The target is bacterial 2-amino-4-hydroxy-6-hydroxymethyldihydropteridine pyrophosphokinase, an enzyme of folate biosynthesis.

Target sequence: MSRVFIGIGSNKGQRQRNIERALTHLRNDEDIEIKKVSSIIETEPEGGPLEQKFLNLAIEIETYINPYNLFKRLKNIERMLGRNLDDERWQPREIDLDILLFDDLVIKGKNLKIPHPLMHKRFFVLKPLSQIAPDIRHPIYNKTILELLNELETKNESNSEYRQHEEGFSPGTKQE

The site combines the target's N-terminus, a loop leading into a helix, and a strand followed by a loop of acidic, aliphatic and basic residues. An 80-residue minibinder meets it with its first two helices.

Starting binder sequence: MNYIEVFDKAHRLYAYYMDKMADEGSLPPNFKAVFRRVVKLMQMALEEDDEEKIQEILEVMIVLLKRMEGFVEEFLRRQQ

All structures and binding outcomes here are computed predictions, and none has been checked by experiment. Each candidate is made from and compared with the working design, the best one so far.

## Candidate 1: Asp8Phe, His11Ile and Tyr14Asn

Three mutations alter the binder's first helix. Asp8 hydrogen-bonds to target Asn66, and Tyr14 grazes target Asp103 and Asp104. His11 hydrogen-bonds to target Ser2 and the Tyr64 backbone while resting against Tyr64, Asn66 and Phe102.

Predicted affinity falls sharply, and no reliable bound arrangement emerges. Losing the well-connected histidine is a plausible cause, but the three effects cannot be separated.

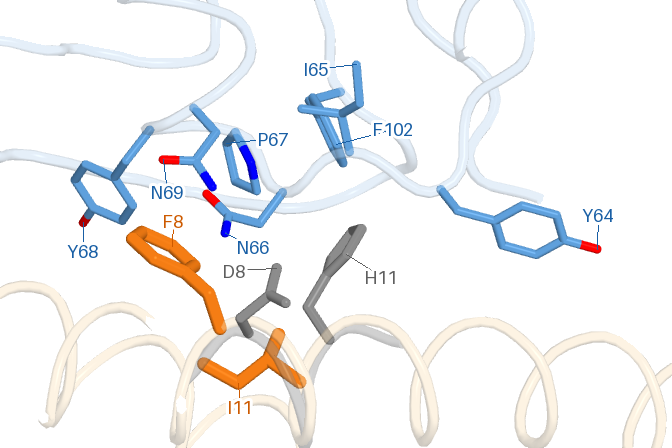
His11Ile and Asp8Phe are overlaid on the earlier pose near target Tyr64, Asn66 and Phe102, with old side chains gray, new ones orange and target residues blue. Here and below, any dashes link polar atoms that lie close in one sampled model; only those that persist from model to model count as bonds in the text.

## Candidate 2: Tyr14Gln

Binder Tyr14, in marginal contact with target Asp103 and Asp104, becomes glutamine. This is predicted to impair binding severely, leaving the binder's placement uncertain. Such light contacts do not explain the loss; the ring may support the binder's own structure.

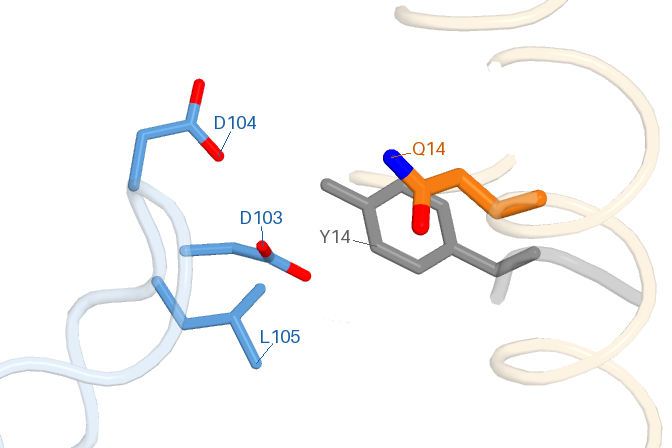
Tyr14Gln is shown beside target Asp103, Asp104 and Leu105.

## Candidate 3: Ala15Leu

Leucine replaces binder Ala15, which sits against target Met1 and Tyr64 and shares a backbone hydrogen bond with Met1. Predicted affinity is far lower, with no dependable model of the complex. The backbones probably approach too closely to admit a larger side chain.

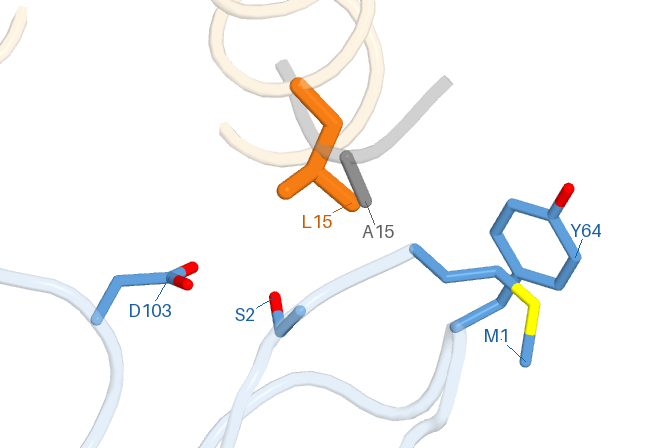
Ala15Leu appears with target Met1, Ser2, Tyr64 and Asp103.

## Candidate 4: Pro29Ala

Pro29, early in the binder's second helix and without lasting target contact, becomes alanine. Predicted affinity rises, and the mutation enters the working design. Alanine makes no lasting contact either, so the benefit may come from a more regular helix.

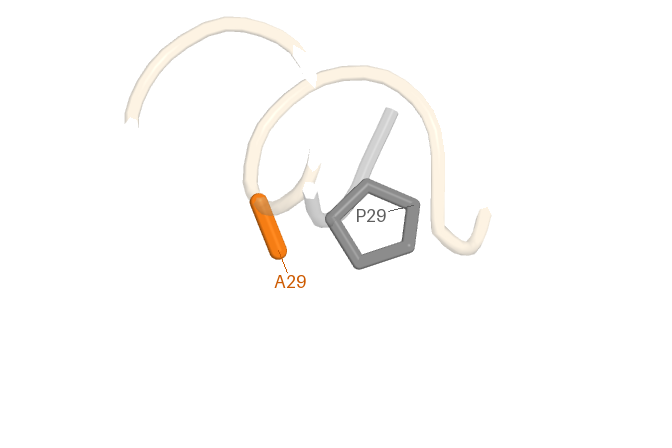
Pro29Ala is shown with no target residue near enough to draw.

## Candidate 5: Met42Ser and Leu46Gln

Met42 and Leu46, both lying against target Tyr68 from the binder's second helix, become serine and glutamine. The pair is predicted to destabilize the complex greatly, and the binder finds no clear position. The polar replacements likely remove hydrophobic cover from the tyrosine ring, though either could dominate the loss.

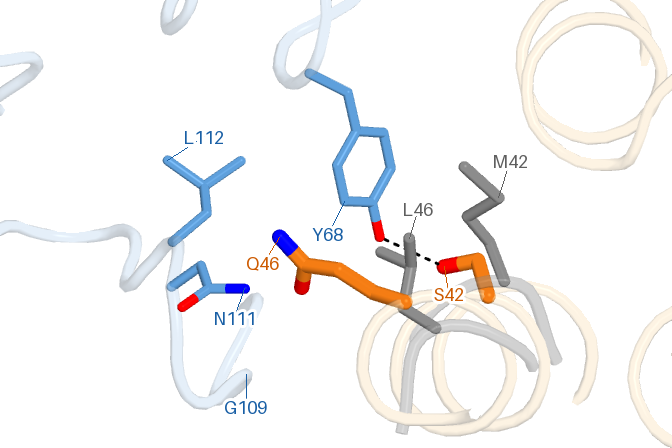
Met42Ser and Leu46Gln are drawn with target Tyr68, Gly109, Asn111 and Leu112.

## Candidate 6: Phe7Ile

Binder Phe7, nestled against target Asn66, Pro67 and Tyr68, becomes isoleucine. Predicted affinity falls steeply, and the new contacts cannot be assigned. Hydrophobicity alone seems insufficient: a branched side chain probably cannot match the flat ring's fit at the start of the target helix.

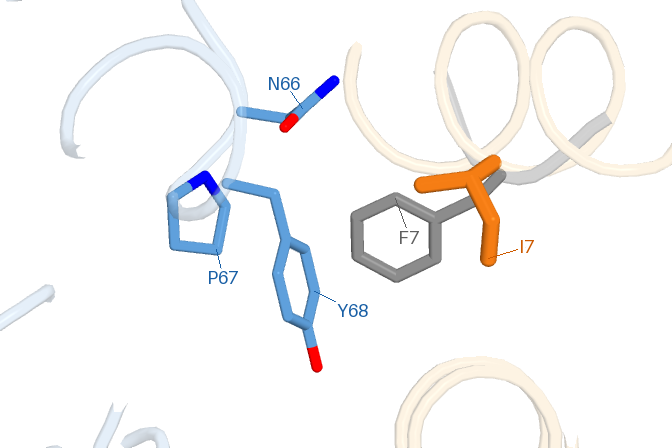
Phe7Ile is overlaid on the earlier pose beside target Asn66, Pro67 and Tyr68.

## Candidate 7: Tyr14Glu and Phe35Ala

Two binder rings are replaced: Tyr14, which brushes target Asp103 and Asp104, and Phe35, which leans on target Leu105. Together the mutations are predicted to diminish binding drastically, with no trustworthy pose. Glutamate may repel the aspartates and alanine may uncover the leucine. Since replacing Tyr14 alone is already costly, the role of Phe35 remains unresolved.

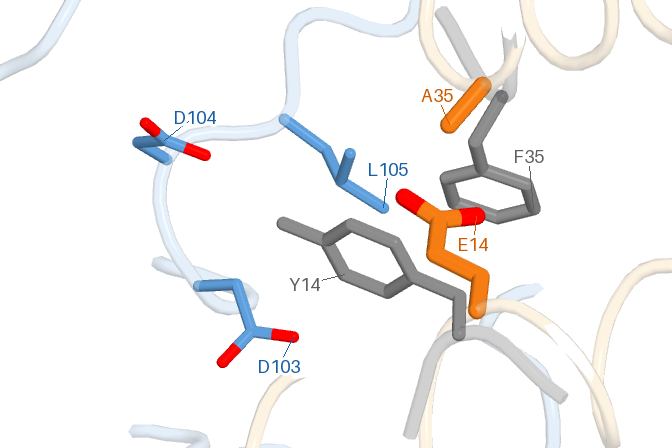
Tyr14Glu and Phe35Ala are laid onto the earlier pose near target Asp103, Asp104 and Leu105.

## Candidate 8: Met18Gln

Glutamine replaces Met18, a first-helix binder residue with no persistent target contact. Predicted affinity is essentially unchanged, so the working design keeps methionine. Gln18 hydrogen-bonds to target Asp103 and the Met1 backbone, while binder Tyr16 loses its packing against target Tyr64. That loss, or the cost of stripping water from polar groups, may offset the new bonds.

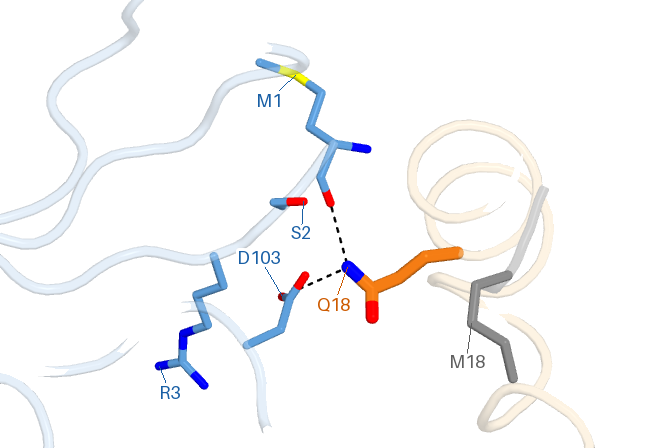
Met18Gln is shown with target Met1, Ser2, Arg3 and Asp103.

## Candidate 9: Asp8Glu and Arg12Phe

Binder Asp8, hydrogen-bonded to target Asn66, lengthens to glutamate, and Arg12, which skims target Tyr64, becomes phenylalanine. Predicted affinity is much lower, and the bound geometry is unresolved. The longer acid may misplace the hydrogen bond, or the new ring may crowd the tyrosine; neither is tested alone.

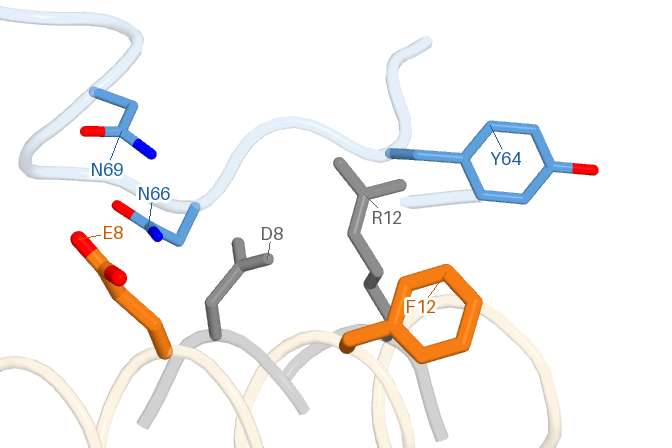
Asp8Glu and Arg12Phe appear near target Tyr64, Asn66 and Asn69.

## Candidate 10: Arg36Phe

Arg36, on the binder's second helix, forms a salt bridge with target Asp104 and is changed to phenylalanine. The mutation is predicted to boost binding strongly and joins the working design. Phe36 lies against target Asp104 and Leu105. It likely extends the hydrophobic patch beside binder Phe35, which may be worth more than a salt bridge competing with water.

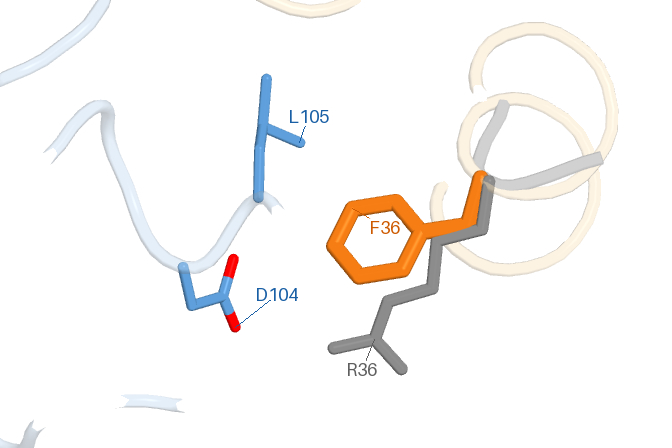
Arg36Phe is drawn beside target Asp104 and Leu105.

## Candidate 11: Tyr16Arg

Binder Tyr16, resting on target Tyr64, becomes arginine. Predicted affinity stays about level, and the mutation is not adopted. Arginine only grazes Tyr64, suggesting that the contact between the two tyrosines contributes little.

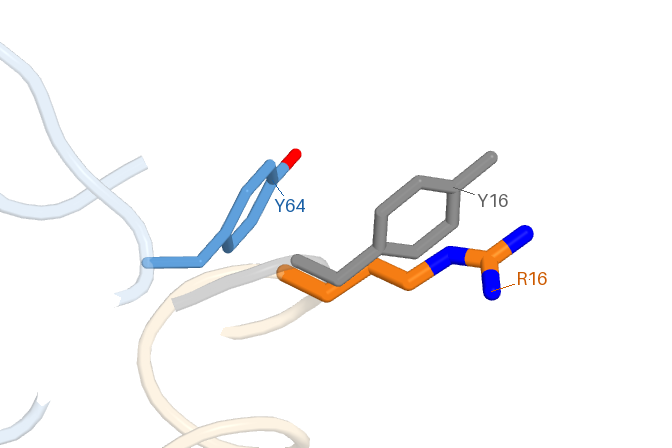
Tyr16Arg is shown next to target Tyr64.

## Candidate 12: Lys9Arg, Leu46Val and Val60Glu

Binder Leu46, which touches target Tyr68, shrinks to valine. Lys9 in the first helix and Val60 in the third, neither in sustained target contact, become arginine and glutamate. The set is predicted to stabilize the complex, and all three carry forward.

Val46 still meets Tyr68. Binder Gln43 shifts its packing from target Ile107 to Lys108 and Gly109, and binder Glu47 gains contact with Gly109. The smaller valine may let the helix settle against this loop, but no single mutation can be credited.

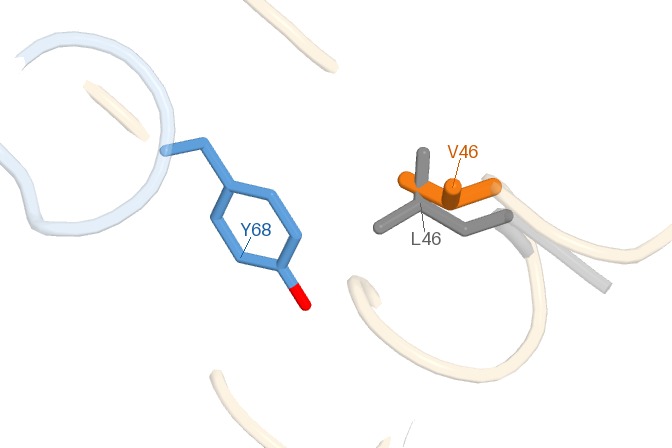
Leu46Val appears beside target Tyr68.

## Candidate 13: Ile4Lys and Met18Gln

Binder Ile4 and Met18, both lacking regular target contact, become lysine and glutamine. Predicted affinity is higher, and the working design takes both.

Gln18 again bonds to target Asp103 and the Met1 backbone. Binder Asp19 gains hydrogen bonds to that backbone and to target Tyr64, while binder Tyr16 loses its packing there. Lys4 sits near target Lys72, a normally unfavorable pairing of like charges. The larger polar network may explain the gain, but Met18Gln alone is neutral in an earlier design, so the credit remains uncertain.

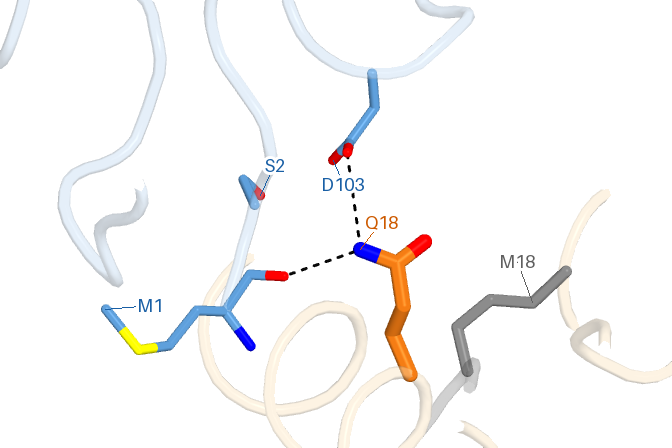
Met18Gln is drawn with target Met1, Ser2 and Asp103.

## Candidate 14: Phe36Thr, Met42Arg and Gln43Glu

Three mutations alter the binder's second helix. Phe36 covers target Asp104 and Leu105, Met42 meets target Tyr68, and Gln43 lies along target Lys108 and Gly109, hydrogen-bonding to the Lys108 backbone.

Predicted affinity falls a long way, and no convincing complex forms in the model. Removing the ring and placing charges at packed positions could each contribute.

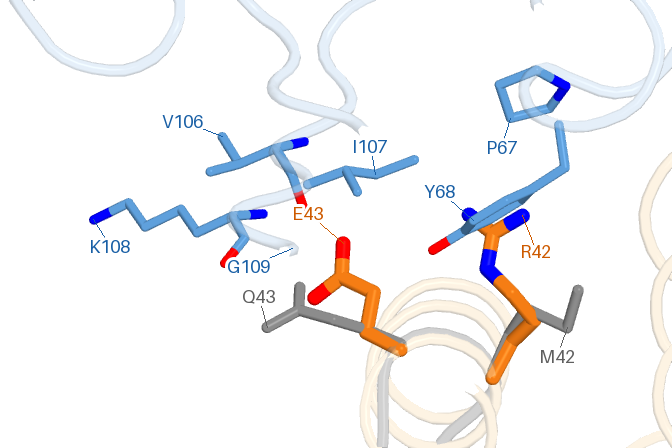
Gln43Glu and Met42Arg are overlaid on the earlier pose near target Tyr68, Ile107, Lys108 and Gly109.

## Candidate 15: Tyr16Arg and Pro28Phe

Binder Tyr16, now only brushing target Tyr64, becomes arginine, and Pro28, with no stable target contact, becomes phenylalanine. The pair is predicted to improve binding and is kept.

Arg16 touches Tyr64 just as lightly, Phe28 gains no lasting contact, and binder Asp19 loses its hydrogen bonds to the target. The contacts therefore do not explain the gain. Removing another proline from the second helix may help, though that mutation is not isolated.

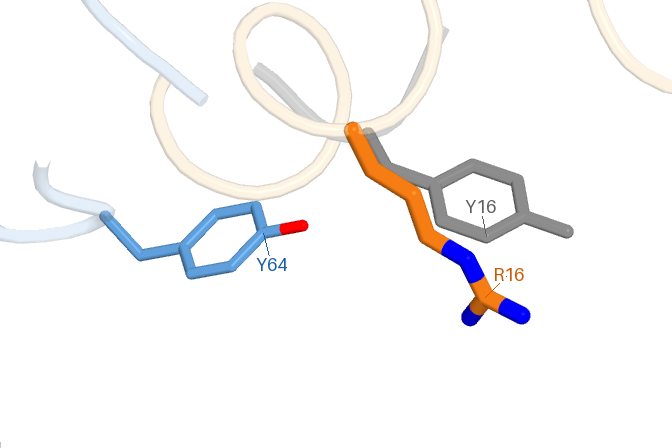
Tyr16Arg is drawn alongside target Tyr64.

## The resulting design

Candidate 15 is the best overall, with far higher predicted affinity than the start and a confidently modelled interface. It carries Ile4Lys, Lys9Arg, Tyr16Arg, Met18Gln, Pro28Phe, Pro29Ala, Arg36Phe, Leu46Val and Val60Glu.

Final binder sequence: MNYKEVFDRAHRLYARYQDKMADEGSLFANFKAVFFRVVKLMQMAVEEDDEEKIQEILEEMIVLLKRMEGFVEEFLRRQQ

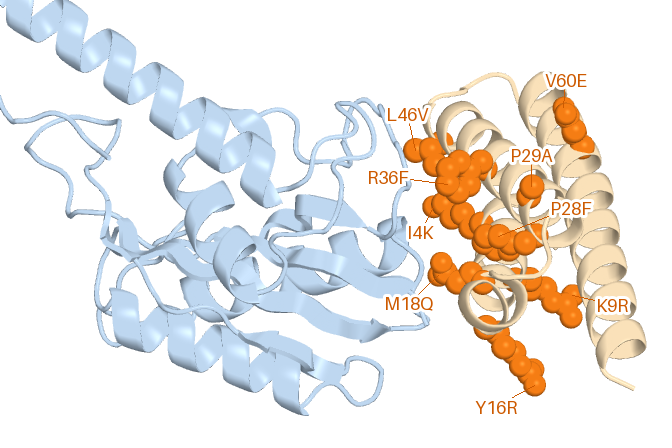
The whole final complex shows the target in pale blue and the binder in pale orange, with side chains that differ from the start as orange spheres.

On the binder's first helix, the predictions favor an aromatic ring at position 7 against target Asn66 to Tyr68, tyrosine at 14, and a small residue at 15 beside target Met1. Binder Asp8 and His11 supply hydrogen bonds that appear worth keeping, although they are changed only in combination. Gln18 adds polar contacts of uncertain value, and position 16 accepts tyrosine or arginine.

On the second helix, the predictions most clearly favor phenylalanine at 36, beside Phe35 and against target Leu105. Binder Val39 and Met42 continue this hydrophobic face over target Ile107 and Tyr68. Position 46 accepts leucine or valine, though Val46 is not among the final contacts. At the edges, binder Lys32 pairs with target Asp104, while Gln43 and Glu47 hydrogen-bond to the target loop's backbone.

The predictions argue against losing the rings at binder positions 7 and 14, adding bulk at 15 and keeping proline at 29. Less certainly, they also disfavor polar or charged side chains facing target Tyr68.